# A nanobody against a Hymenobacter DUF2314 protein

The nanobody covers a surface of the Hymenobacter DUF2314 domain-containing protein made of strands, neighbouring loops and helices, where charged side chains lie beside hydrophobic ones. All structures and binding outcomes here are computed, not measured.

Target sequence: MYSIESNDPEMTLAIKRGKASFSQFLSAMQQQDSANSNFAVKVHYDDGEQVEHIWLSNLTVENSQLYGVVDNVPEFTKQVKEGQKVKVDTSLVTDWNYTRGKKLIGGYTIKLLRERMTPAERTEFDESTGWEIE

Starting nanobody: QVQLQESGGGLVQAGGSLRLSCAASGNTSSIYEMGWYRQAPGKEREFVAGILLTSTRYADSVKGRFTISRDNAKNTVYLQMNSLKPEDTAVYYCAALDVLTGNEYWGQGTQVTVSS

In silico complex, binder last:
């Protein structure tokens, strides 16, 4: 409840960086470069009591609207279900990522949490995800 | 999809010990950090102890008295509380952080009461 928003200015900044750079994500997705894959956006859902962050994948543009598929199982929100195709409200996007090869592009909130790990823990995280993170 | 269940709270005299447990269930593959927070009546919730894959962290007020540990086979973290003081009286909450989403999961809390 209190654990993130009021006591984590670094996370607030990471979310801000994701929001400010979203046009980079959209441009990369629309280029359809085969070296880029795994496009995803993170959106927040607020039910008045709890905020839950959900990654959306399999992004498409239909009638000038962005759509994605719910990629993690919601624990609290009832607004969406795993596997559901939803319209992306871009004002609710808090992060984004894609990969170029193994290199993680974007993922500012993920990268922040990774930076809080020890070097050995970061190595294990990178091995488990398969990402190259600079 | 992640659920946390605390146990082990109770009433203990000052100088005594308690061991809290928190079992995690559901999809725990992205849960890299677990920990304990506490909230006394009329006070803000405060950090007590946390454990990542290999590293531990403690609030200054509990260093040397409390020990956090983790049993990965059981997806369970423990808080061994020794040399308890009346000011340790609080509801103790288990928390977990999903490193990919940033979502935090909380248990319902377990009461610890330290009498003088």
């Amino acid at each position: 409840m209190y654990s993130i928003e009021s006591n984590d200015p670094e996370m607030t900044l990471a979310i801000k960086r994701g929001k400010a750079s979203f046009s980079q994500f959209l441009s990369a997705m629309q280029q359809q470069d085969s070296a880029n894959s795994n496009f995803a956006v993170k959106v927040h859902y607020d039910d008045g009591e709890q905020v839950e962050h959900i990654w959306l994948s399999n992004l498409t543009v239909e009638n000038s609207q962005l759509y994605g598929v719910v990629d993690n199982v919601p624990e609290f929100t009832k607004q969406v279900k795993e596997g559901q195709k939803v319209k992306v409200d871009t004002s609710l996007v808090t992060d984004w990522n894609y990969t170029r090869g193994k290199k993680l592009i974007g993922g500012y909130t993920i990268k922040l949490l990774r930076e809080r790990m020890t070097p050995a823990e970061r190595t294990e995280f990178d091995e488990s995800t398969g990402w190259e993170i600079e | 999809q992640v659920q946390l269940q605390e146990s082990g709270g109770g009433l203990v005299q000052a100088g005594g010990s308690l061991r809290l447990s928190c079992a995690a269930s559901g999809n725990t593959s992205s849960i890299y950090e677990m920990g304990w927070y506490r909230q006394a009546p009329g006070k803000e919730r405060e950090f007590v102890a946390g454990i990542l894959l290999t590293s531990t962290r403690y609030a200054d007020s509990v260093k040397g008295r409390f020990t956090i540990s983790r049993d990965n086979a059981k997806n369970t973290v423990y808080l061994q509380m020794n040399s308890l003081k009346p000011e340790d009286t609080a509801v103790y909450y288990c928390a977990a952080l999903d490193v990919l989403t940033g979502n935090e999961y909380w248990g319902q809390g377990t009461q610890v009461t330290v009498s003088s």

Numbering is sequential along each chain, with no antibody scheme. Initially, the binder's CDR2 lies against target E121, while CDR3 reaches across target K42, H53, W55, L113 and F125. Each design modifies the running best, at first the starting nanobody, and is compared with it.

## Design 1: T101->F

With T101->F in CDR3, predicted affinity falls sharply. The backbone still hydrogen bonds to target K42, and the ring adds contact with target W55 and N72. However, binder V2 and Y32 lose hydrogen bonds to target E75 and S128, respectively, suggesting that the bulky ring shifts the nanobody.

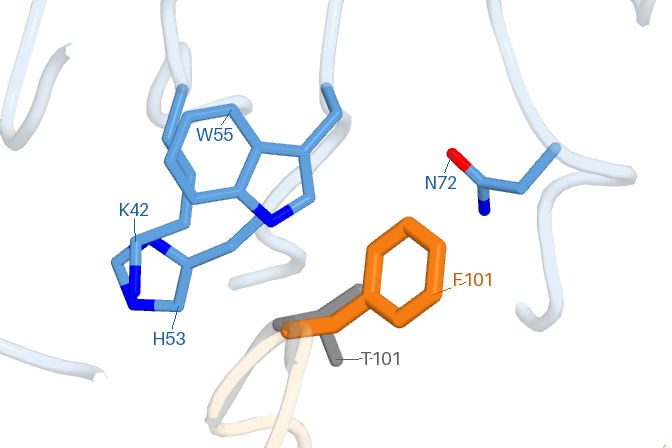
T101->F near target K42, W55 and N72, with the old side chain gray, the new one orange and target residues blue. The close-ups each come from a single predicted structure, whose polar contacts are dashed; some don't hold up in repeat predictions, and the text doesn't count them.

## Design 2: Y32->E and S55->G

Combining Y32->E in CDR1 with S55->G in CDR2 makes the modelled interaction much weaker. Binder Y32 lay against target M117 and F125 and hydrogen bonded to S128, while binder S55 bonded to target E121. The variant cannot be placed reliably, so its contacts are unknown, and either mutation could be responsible.

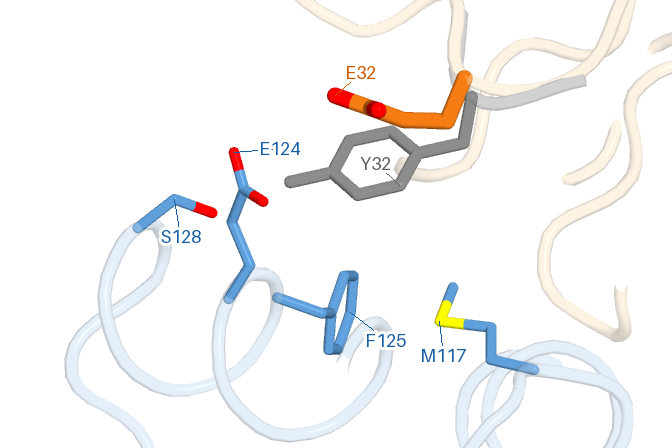
Y32->E, overlaid on the earlier pose, near target M117, F125 and S128.

## Design 3: L97->I and G102->T

Predicted affinity increases with L97->I and G102->T, both in CDR3. Residue 97 exchanges target L113 for I4. Where glycine only grazed target L113, threonine hydrogen bonds to target E5 and K42 and touches M11. Its hydroxyl and methyl groups plausibly suit this mixed surface, although the mutations share the credit. This becomes the running best.

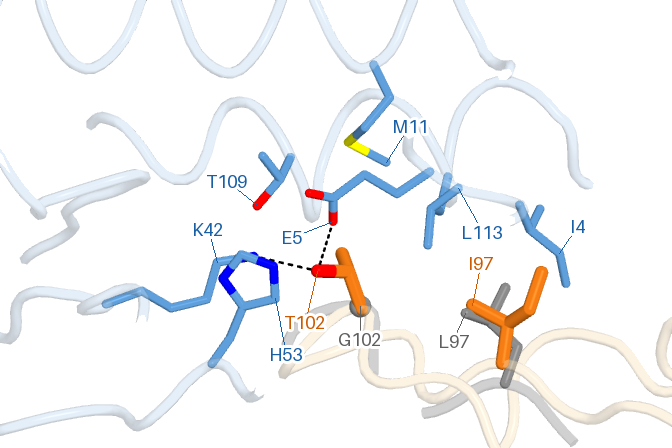
L97->I and G102->T among target I4, E5, M11, K42 and L113.

## Design 4: E104->T

The CDR3 mutation E104->T is expected to reduce affinity greatly. In the running best, the glutamate lies along target S3 and I4, hydrogen bonding to S3 and the backbone of I4 and E5. Threonine retains only the I4 contact, probably because it is too short to reach those bonding partners.

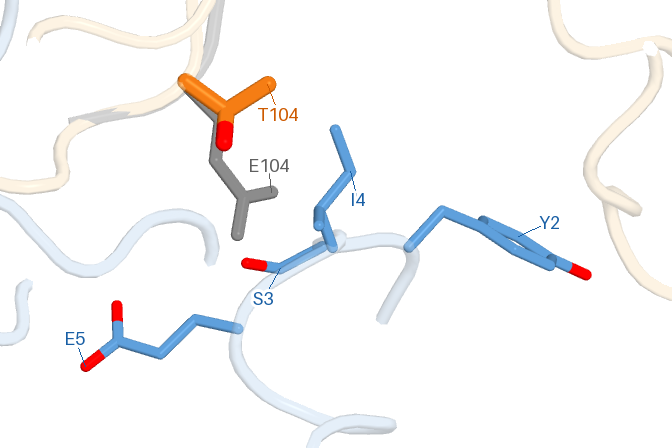
E104->T beside target S3, I4 and E5.

## Design 5: L100->F

Introducing L100->F in CDR3 makes the modelled interaction stronger. Phenylalanine keeps leucine's backbone hydrogen bond to target W55 and its contacts with F125 and W131, and also reaches T129. The larger ring appears to fill this aromatic site more completely. F100 joins the running best.

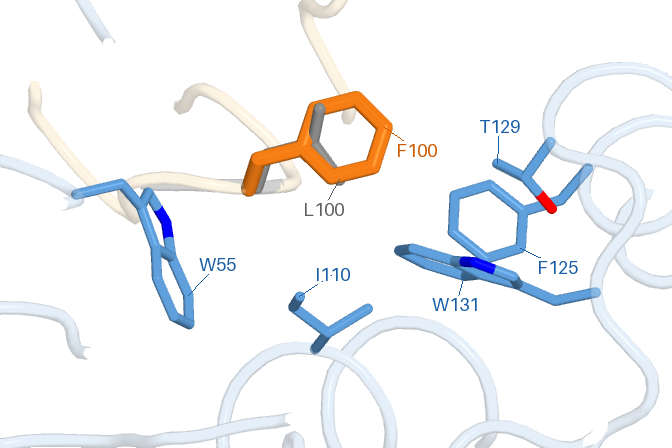
L100->F near target W55, F125, T129 and W131.

## Design 6: E104->Y

After E104->Y, predicted affinity drops steeply. Tyrosine touches and hydrogen bonds to target S6 but gives up glutamate's bonds to target S3, I4 and E5. Binder framework residues Y37 and R45 also leave target Y2. Length alone seems insufficient: neither replacement reproduces the carboxylate's bonding to exposed backbone.

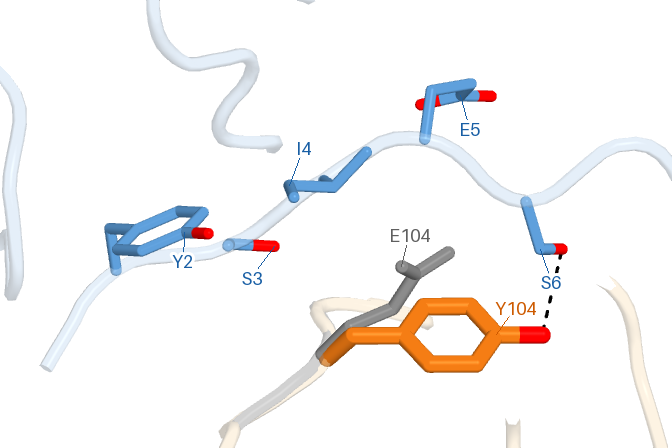
E104->Y along target Y2 through S6.

## Design 7: D98->N

With D98->N in CDR3, predicted affinity is essentially unchanged. Both side chains merely brush target L113, so the charge here seems to matter little. The running best keeps D98.

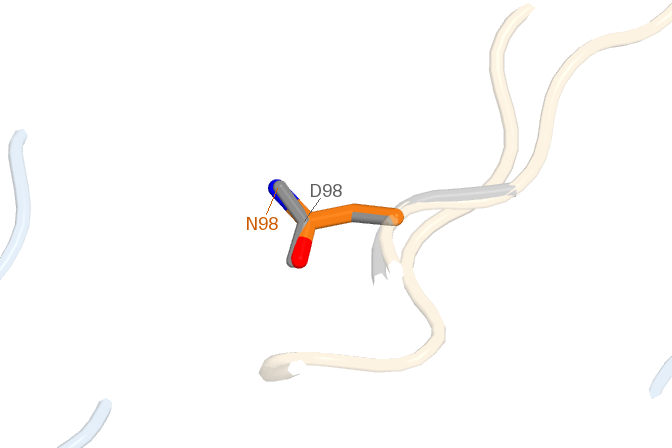
D98->N, with no target residue close enough to show.

## Design 8: I97->L and T102->G

The reversions I97->L and T102->G rank far lower. Leucine keeps target I4 and regains L113, but glycine loses the hydrogen bonds to target E5 and K42 and the contact with M11. This points toward T102 as the more valuable residue, though the two are again changed together.

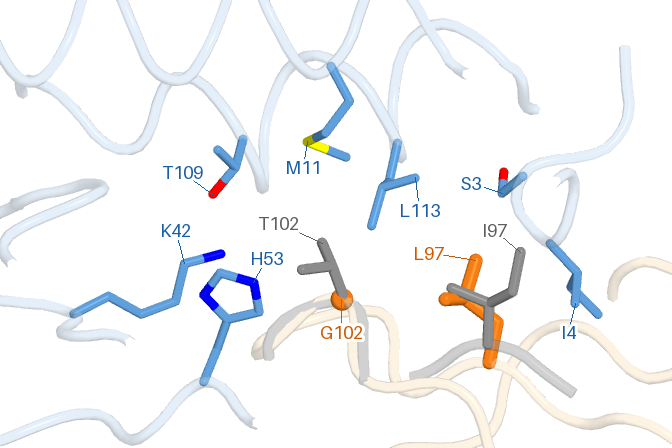
I97->L and T102->G near target I4, M11, K42 and L113.

## Design 9: L53->V and Y105->I

Predicted affinity decreases when L53->V in CDR2 accompanies Y105->I in CDR3. Valine holds target E121 but no longer reaches E124. Tyrosine touched target E75 and F76 and hydrogen bonded to E75, whereas isoleucine finds no consistent partner. Losing the tyrosine looks costly, but valine may contribute too.

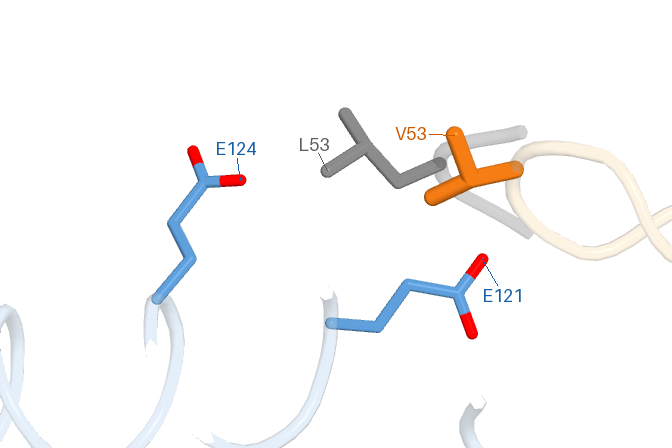
L53->V beside target E121 and E124.

## Design 10: L53->E

The mutation L53->E ranks about level with the running best. Glutamate still touches target E121 but loses the backbone hydrogen bond to it and the contact with E124. The contacts do not explain why an acid is tolerated beside these acidic residues. L53 stays.

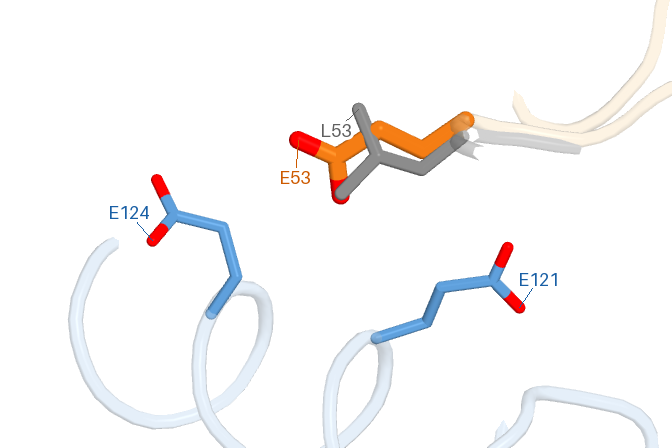
L53->E next to target E121 and E124.

## Design 11: T101->D

With T101->D, the modelled interaction gets far weaker. Aspartate forms no salt bridge with target K42 and loses the backbone hydrogen bond to it, only skimming K42, H53 and W55. Binder L52 and L53 also lose interactions with target E121. Together with design 1, this suggests that a small, neutral residue seats the loop better.

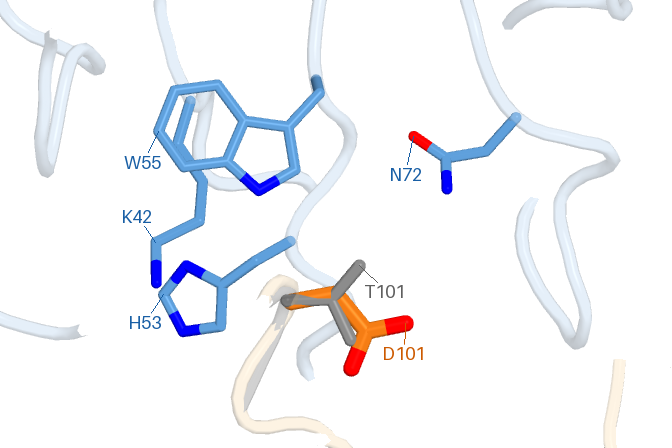
T101->D near target K42, H53 and W55.

## Design 12: T28->I and S55->A

Together, T28->I in CDR1 and S55->A are expected to enhance affinity. Residue 28 has no persistent contact before or after. Alanine trades serine's hydrogen bonds to target E121 for nonpolar contact with M117. Binder I31 now meets target F125, and binder E33 forms a salt bridge with target R116, while binder Y32 leaves target L113 and M117. The loops appear to settle differently, though neither mutation is tested alone. Both enter the running best.

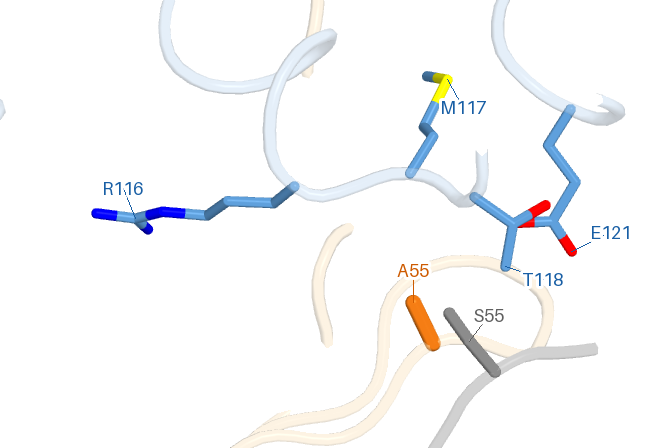
S55->A beside target R116, M117 and E121.

## Design 13: I31->M and F100->D

Predicted affinity falls with I31->M in CDR1 and F100->D. Methionine leaves target F125 and scarcely meets M117. Aspartate preserves the backbone bond to target W55 but loses the ring's contacts with F125, T129 and W131. A charge probably suits this hydrophobic site poorly, although both mutations remove contacts.

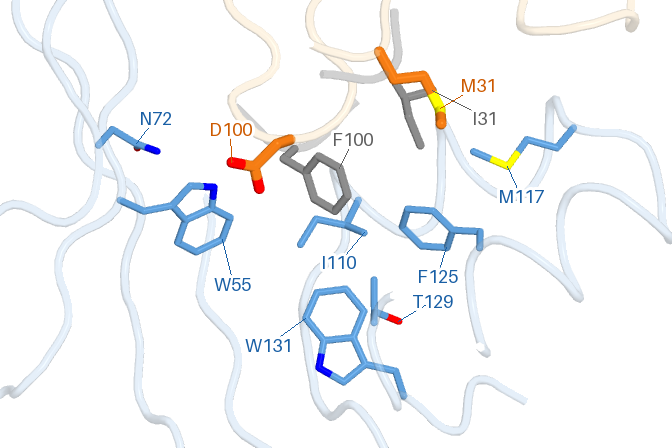
I31->M and F100->D near target M117, F125, T129 and W131.

## Design 14: L53->I

The mutation L53->I ranks much lower. Leucine now rests against target M117 and E121; isoleucine loses M117 while gaining a backbone hydrogen bond to E121. The binder's I31 contact with target F125 and its E33 salt bridge with target R116 disappear. Branching near the backbone may disturb the arrangement reached in design 12.

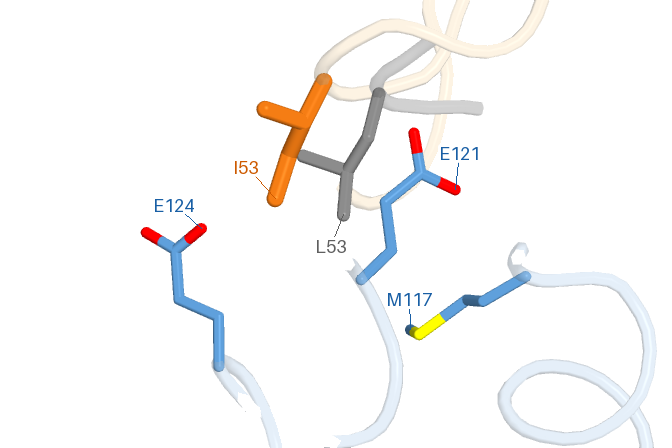
L53->I beside target M117 and E121.

## Design 15: I31->T and I97->R

Pairing I31->T with I97->R weakens the modelled interaction. Threonine loses target F125. Arginine leaves target I4, touches M11 and L113, hydrogen bonds to S6 and forms a salt bridge with D8, but also approaches positively charged target R116. Repulsion or lost hydrophobic contact may outweigh the new bonds; the mutations' effects cannot be separated.

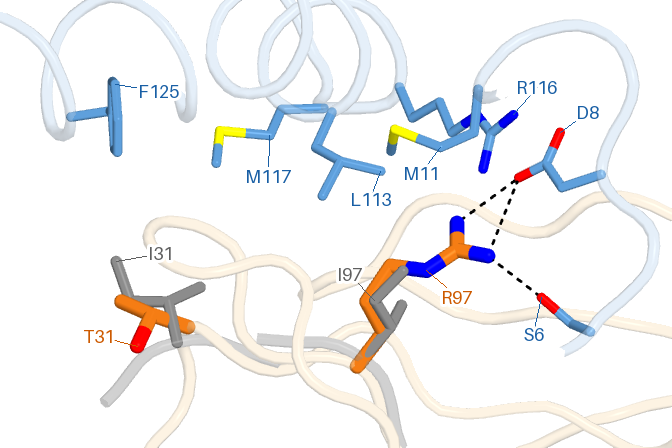
I31->T and I97->R near target D8, L113, R116 and F125.

## Design 16: N103->D and E104->L

With N103->D and E104->L in CDR3, predicted affinity decreases markedly, and no dependable binding position emerges. Asparagine lay against target E52 and H53, bonding to the H53 backbone. Aspartate could repel E52, while leucine's side chain cannot make glutamate's hydrogen bonds to the backbone of target I4 and E5. Both explanations remain tentative.

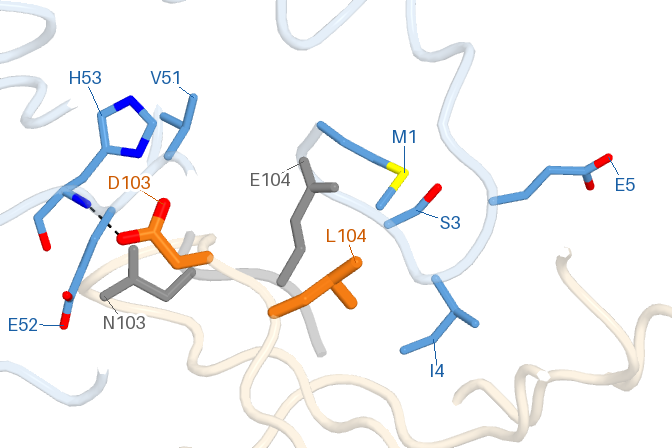
N103->D and E104->L near target I4, E5, E52 and H53.

## What this target wants from a binder

Design 12 is the overall best, carrying T28->I, S55->A, L97->I, L100->F and G102->T. It ranks far higher than the starting nanobody, and its interface is modelled with confidence.

Final nanobody: QVQLQESGGGLVQAGGSLRLSCAASGNISSIYEMGWYRQAPGKEREFVAGILLTATRYADSVKGRFTISRDNAKNTVYLQMNSLKPEDTAVYYCAAIDVFTTNEYWGQGTQVTVSS

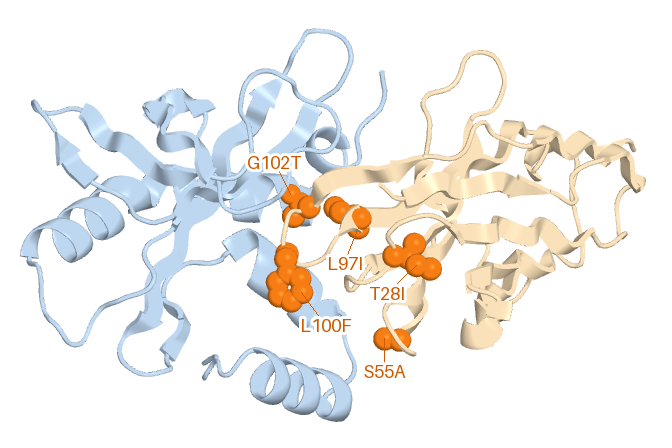
The final complex, with the target pale blue, the binder pale orange and side chains that differ from the start as orange spheres.

The predictions favor a CDR3 that combines hydrophobic fit with well-placed hydrogen bonds. Single mutations give the clearest support to aromatic F100 against target F125, T129 and W131, small neutral T101 beside target K42, and E104 reaching the backbone of target I4 and E5. Paired mutations suggest keeping hydrophobic I97 against target I4, T102 between target M11 and K42, neutral N103 at target H53, and aromatic Y105 at target E75 and F76.

In the other loops, the models favor nonpolar L53 and A55 around target M117 and I31 against target F125, with binder E33 pairing with target R116. Evidence for A55 and I31 comes only from paired mutations.

The predictions argue against bulk or negative charge at binder position 101, branching near the backbone at 53, and replacing E104. Charges at 97 and 100 also look unfavorable, with less certainty. Extra contacts are expected to help mainly when the rest of the interface stays well seated.